A phenylalanine on an exposed strand marked this site on the DUF306 domain-containing protein from Microbacterium. Beside it lay a patch of aliphatic side chains, bordered by acidic residues and loop arginines.

The target sequence: MSITIAAVLALTGCAGPQITSPVGEWVAVNDDDGSLSIRPDGTFTMTDASFNPLQGRDADNDFNATGTWLTARDNAEIALDFEEASQGSRDVEPRIYFVPFRSGTLRFQDAEGLFDIEFRLVDETSE

The starting design, an 80-residue minibinder: SKFIDEMRSFLQNVTASDLKKIEGFDFSNIDSFSKEEMADMVSKILGNPDFDAADVDDEEEEFMGLMLELLKRKLERRKQ

Predicted complex (target, then binder):
Amino acid sequence: MSITIAAVLALTGCAGPQITSPVGEWVAVNDDDGSLSIRPDGTFTMTDASFNPLQGRDADNDFNATGTWLTARDNAEIALDFEEASQGSRDVEPRIYFVPFRSGTLRFQDAEGLFDIEFRLVDETSE
Amino acid sequence: SKFIDEMRSFLQNVTASDLKKIEGFDFSNIDSFSKEEMADMVSKILGNPDFDAADVDDEEEEFMGLMLELLKRKLERRKQ
Repeated sequence: MSITIAAVLALTGCAGPQITSPVGEWVAVNDDDGSLSIRPDGTFTMTDASFNPLQGRDADNDFNATGTWLTARDNAEIALDFEEASQGSRDVEPRIYFVPFRSGTLRFQDAEGLFDIEFRLVDETSE
Repeated sequence: SKFIDEMRSFLQNVTASDLKKIEGFDFSNIDSFSKEEMADMVSKILGNPDFDAADVDDEEEEFMGLMLELLKRKLERRKQ
């Protein structure tokens, strides 16, 4: 995949950071809801999440998972193809999960309202 | 789009039995598939023989490509 970052910046007129790829380290906006590492090799790791997106449940910062990812719908969504997942000591059946990717956020939202968790790219200077 | 919703739902609920049924399909050249070739394969996977490729818009076509790539990856993992 070829990305012309300089051209994107020129088109947007010096707006803030331009997020054209989901690659990076993501943390939940609210502390302690977990982290997500999305890597250039097409893999991801979700760590210590407070929610279980695969079963639509809360978790006790003990949902952990790995898999691969693809962008969809012109980068409006990320398909997370889970390969291994657990909650505590229990294995969780992996499946594909589609997550909205918009305005620099990844939003995991349960249809029944059990969780609504936003992730943002890690800013090392943020307090 | 109801078609995109159908494909998304299939992907989120795909089973080992579903994968077994399609493992004989040739996914090696899906990047080169025409819209008609993608629609033919997707219609077989979804079990919708009345599907008409002429009704597929650009966004739906992109999603068909995504669906086939995700299934290809899942099948390759089963072989390893």

Every structure and binding effect described here was computed, and none was measured.

Binder helix 1 lay over that phenylalanine, target F98, while helix 4 ran from target R73 across target L70 to target D81 and E83. Both chains had an L70 and an R73.

The first mutant changed L to A at binder position 11, where the helix 1 leucine rested on target I96 and F98. Predicted binding was essentially unchanged, and the parent sequence stayed. Alanine kept F98 but lost I96, and contacts along helix 4 rearranged, perhaps in compensation.

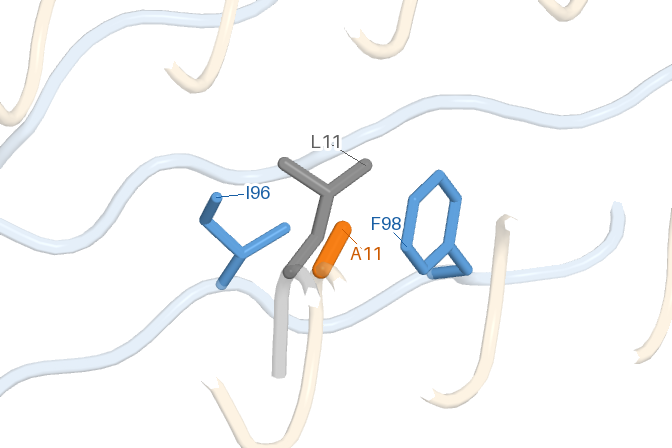
L to A at position 11, with the old side chain gray, the new one orange, and target I96 and F98 blue. Throughout, dashed lines are the polar contacts of just the one model drawn; the text counts only contacts that most of the models share.

Next came F to L at position 63 in helix 4, whose ring lay against target R73 and F98. This reduced predicted binding. Leucine only grazed F98 and no longer met R73, suggesting that it took the larger ring to span both.

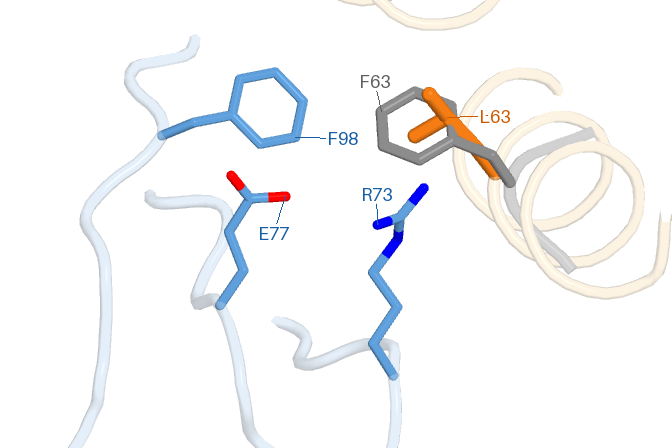
F to L at position 63, with target R73, E77 and F98.

A double mutant combined Q to L at position 12 with E to P at position 59. The glutamine had touched target F98, and the glutamate had formed a salt bridge with target R73. Predicted binding was greatly reduced. L12 kept F98 and added a backbone hydrogen bond to target R95, but target R73 lost both the bridge and its contact with binder F63. Proline, uncharged and awkward in helices, was the likelier cause, though it was not tested alone.

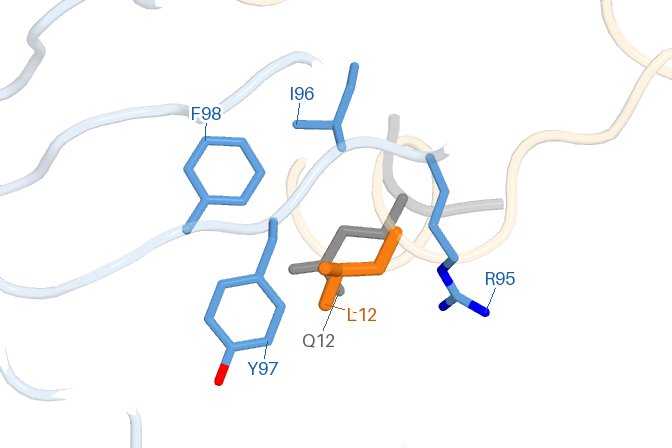
Q to L at position 12, with target R95, I96, Y97 and F98.

The same bridge to target R73 was involved in E to D at position 59. Predicted binding stayed about level, and the mutation was not kept. Aspartate still made the bridge, so the charge seemed to matter more than the length.

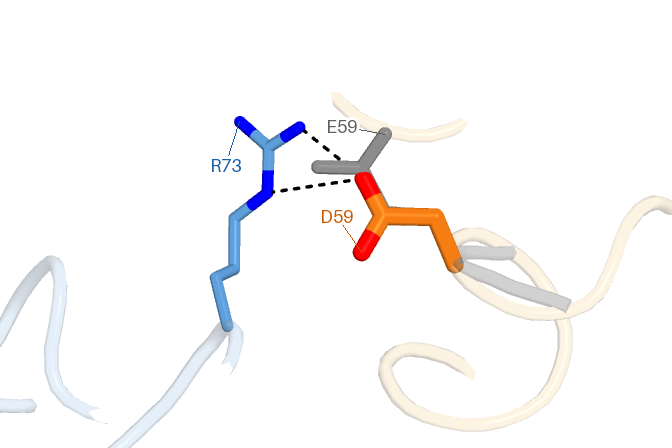
E to D at position 59, beside target R73.

L to I at position 66 altered a helix 4 residue that sat against target L70 and A72. There was no appreciable change in predicted binding, and leucine stayed. Isoleucine touched only A72, implying that the other contact was dispensable.

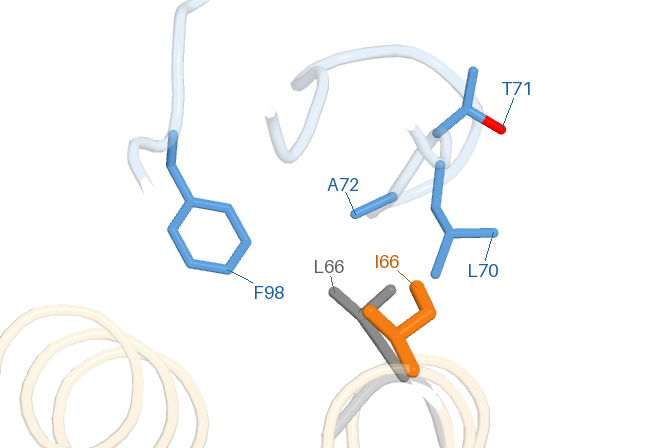
L to I at position 66, with target L70, T71, A72 and F98.

In helix 1, R to K at position 8 replaced an arginine that paired with target E77 and leaned on F98, close to the like charge of target R73. Predicted binding improved, and K8 entered the parent sequence. Lysine had the same neighbours, so the contacts did not explain the gain.

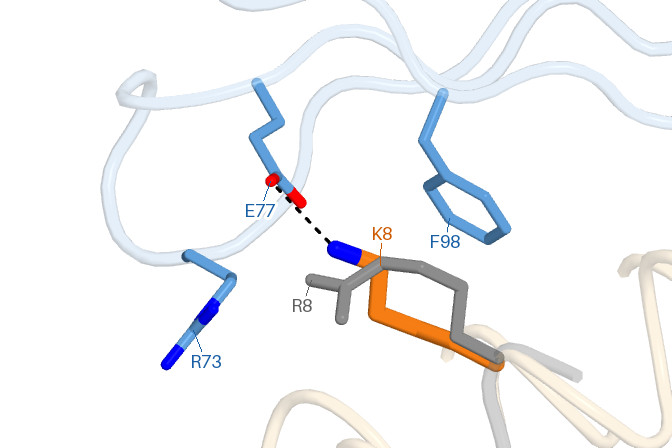
R to K at position 8, with target R73, E77 and F98.

Q to E at position 12 was then paired with K to R at position 74. The glutamine lay on target F98, while the lysine bridged to target D81 and touched I96. The pair improved predicted binding and was carried forward. Those contacts all survived. E12 added a backbone hydrogen bond to target R95, and R74 touched R95 and hydrogen-bonded to the backbone of target F82. Arginine's extra donors plausibly helped, but either mutation could have been responsible.

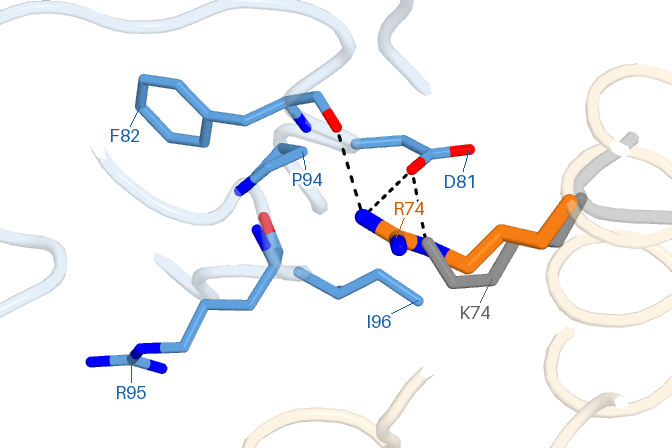
K to R at position 74, with target D81, F82, P94, R95 and I96.

Another mutant made L to F at position 11 and F to I at position 63. Both old residues touched target F98, the leucine also reaching target I96 and the phenylalanine target R73. Predicted binding fell sharply. No reliable placement of the binder emerged. Crowding at 11 or loss of the ring at 63 may have spoiled the fit, the latter echoing the earlier leucine there.

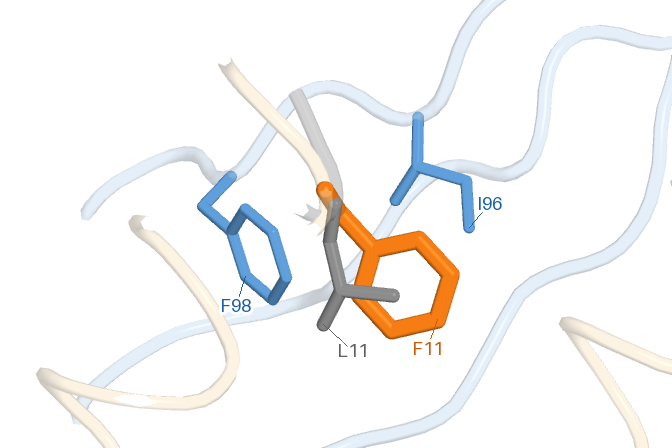
L to F at position 11, with target I96 and F98.

E to G at position 59 came with L to D at position 70. The glutamate had paired with target R73, and the leucine had sat among target L70, D81 and I96. The result was a large reduction in predicted binding, with no trustworthy model of the complex. A carboxylate on a greasy patch beside D81 was probably costly, though glycine also removed a charge and may have loosened the helix.

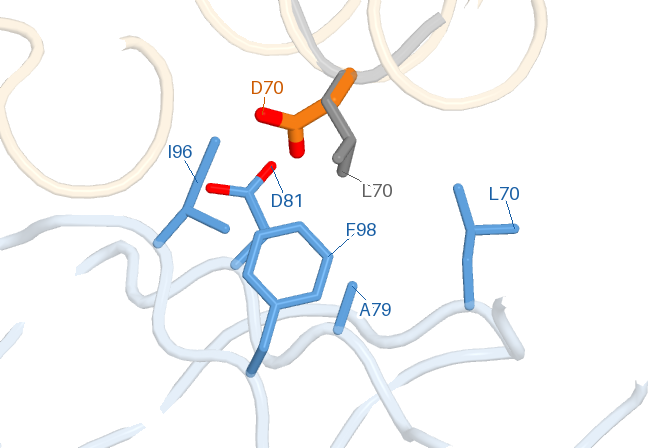
L to D at position 70, laid onto the earlier design's pose, with target L70, A79, D81, I96 and F98.

R to M at position 77 changed a residue near the end of helix 4 that bridged to target D81 and E83. Predicted binding was reduced. Methionine still lay against E83 but made neither salt bridge, which pointed to the value of a positive charge here.

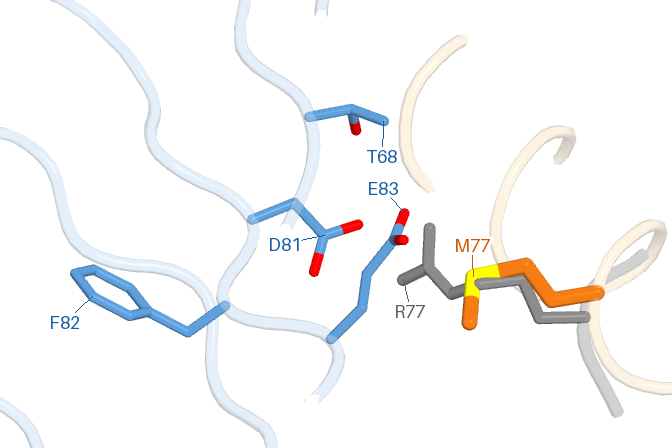
R to M at position 77, with target T68, D81, F82 and E83.

The next mutant carried E to V at position 12 and L to V at position 66. The glutamate had contacted target R95 and F98, and the leucine target L70 and A72. With predicted binding improved, this became the parent sequence. V12 kept the backbone hydrogen bond and the F98 contact, while V66 touched only A72. Elsewhere, binder E62 gained a hydrogen bond to the backbone of target R73, binder F63 reached A72, and binder E69 met target L70. The smaller residue at 66 may have let helix 4 settle, but the two mutations were not separated.

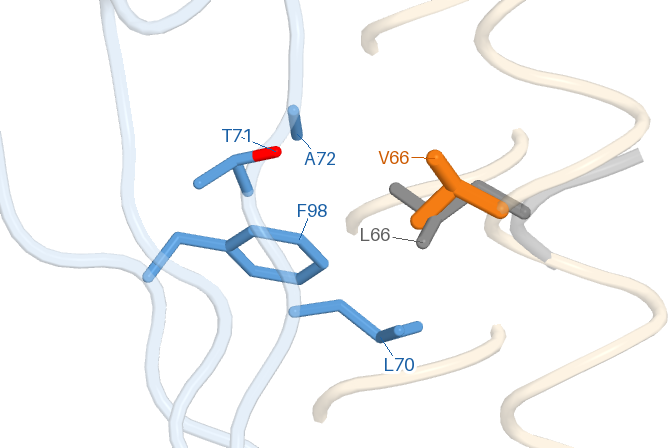
L to V at position 66, with target L70, T71, A72 and F98.

L to F at position 70 enlarged a side chain now surrounded by target L70, A79, D81 and I96. Predicted binding declined. The ring kept those neighbours and added target W69, and binder E59 and E62 gained contacts. However, binder R73 and R74 lost their hydrogen bonds to the target backbone, and R74 left I96. The bulk apparently displaced useful interactions nearby.

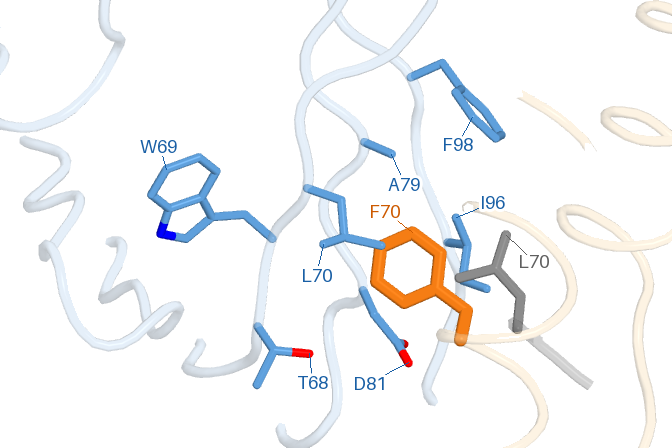
L to F at position 70, with target W69, L70, A79, D81 and I96.

K to M at position 8 was combined with R to L at position 73. The lysine had paired with target E77 and touched F98. The arginine had hydrogen-bonded to target T68 and the W69 backbone while resting on target L70. Predicted binding was much reduced. M8 retained only F98, L73 merely brushed T68, and binder R74 lost its bond to target F82. Stripping polar contacts from both helices probably accounted for it.

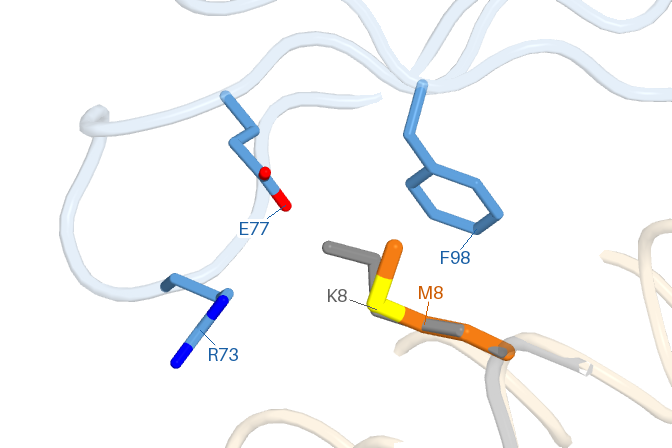
K to M at position 8, with target R73, E77 and F98.

K to F at position 8 replaced the same lysine, alongside E to Q at position 62, whose glutamate bonded to the backbone of target R73. Again, predicted binding dropped steeply. F8 touched target F98 without the E77 bridge, Q62 made no lasting contact, and binder I4 and F63 lost target R73 and A72, respectively. Both mutants lacking a charge at 8 thus fared badly, suggesting that the bridge mattered, although each had a second mutation.

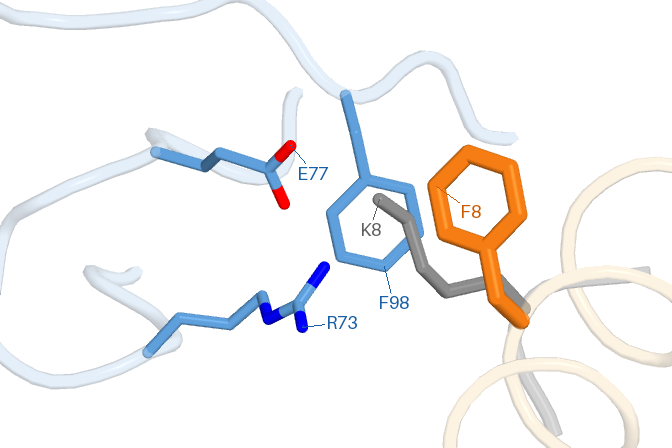
K to F at position 8, with target R73, E77 and F98.

R to I at position 74 and R to I at position 77 were made together. Both arginines had bridged to target D81, the first also contacting target F82 and I96, and the second E83. This greatly reduced predicted binding. Neither isoleucine held on to the target, the binder shifted, and its L70 lost D81 and I96. The arginines had probably anchored this end of the helix.

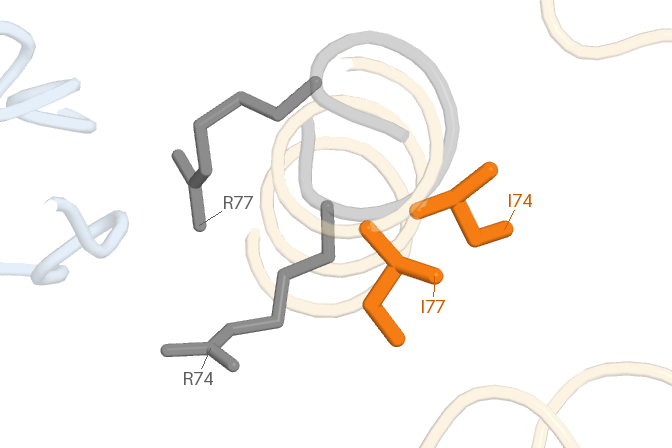
R to I at positions 74 and 77, with the old binder laid onto the new pose and no target residue near enough to draw.

R to Y at position 73 was joined by R to Q at position 74. The former arginine had engaged target T68, W69 and L70, and the latter target D81, F82 and I96. A reduction in predicted binding followed. Y73 only skimmed D81, while Q74 kept I96 and hydrogen-bonded to D81. That neutral bond was presumably a poor substitute for the salt bridge and backbone bonds of the two arginines.

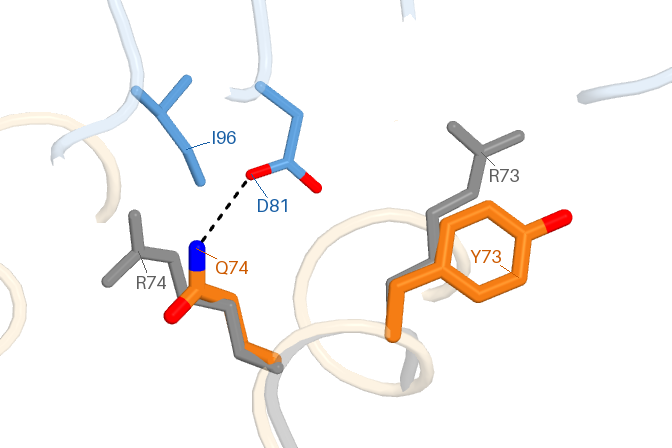
R to Y at position 73 and R to Q at position 74, with the old binder laid onto the new pose beside target D81 and I96.

The best design overall carried K8, V12, V66 and R74. Its predicted binding was greatly improved over the start, and its interface was modelled with confidence.

Its sequence: SKFIDEMKSFLVNVTASDLKKIEGFDFSNIDSFSKEEMADMVSKILGNPDFDAADVDDEEEEFMGVMLELLKRRLERRKQ

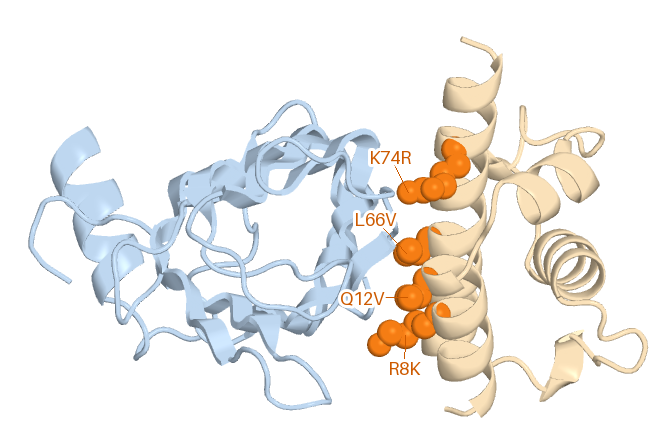
The whole final complex, with the target pale blue, the binder pale orange and side chains that differ from the start as orange spheres.

The predictions favored a closely fitted hydrophobic centre held by charged edges. In the centre, they preferred phenylalanine at binder position 63, spanning target A72, R73 and F98, and leucine at 70, without added bulk or charge. Smaller side chains were tolerated at 11 and 66, and position 12 made its backbone hydrogen bond with quite different residues.

At the edges, they favored binder arginines at 74 and 77 facing the target's D81 and E83 patch, and another at 73 for target T68 and the W69 backbone. Lysine at 8 suited target E77, and acids at 59 and 62 suited target R73. Mutants that neutralized these binder positions all had reduced predicted binding, so such swaps looked best avoided, although only at 77 was one tested alone.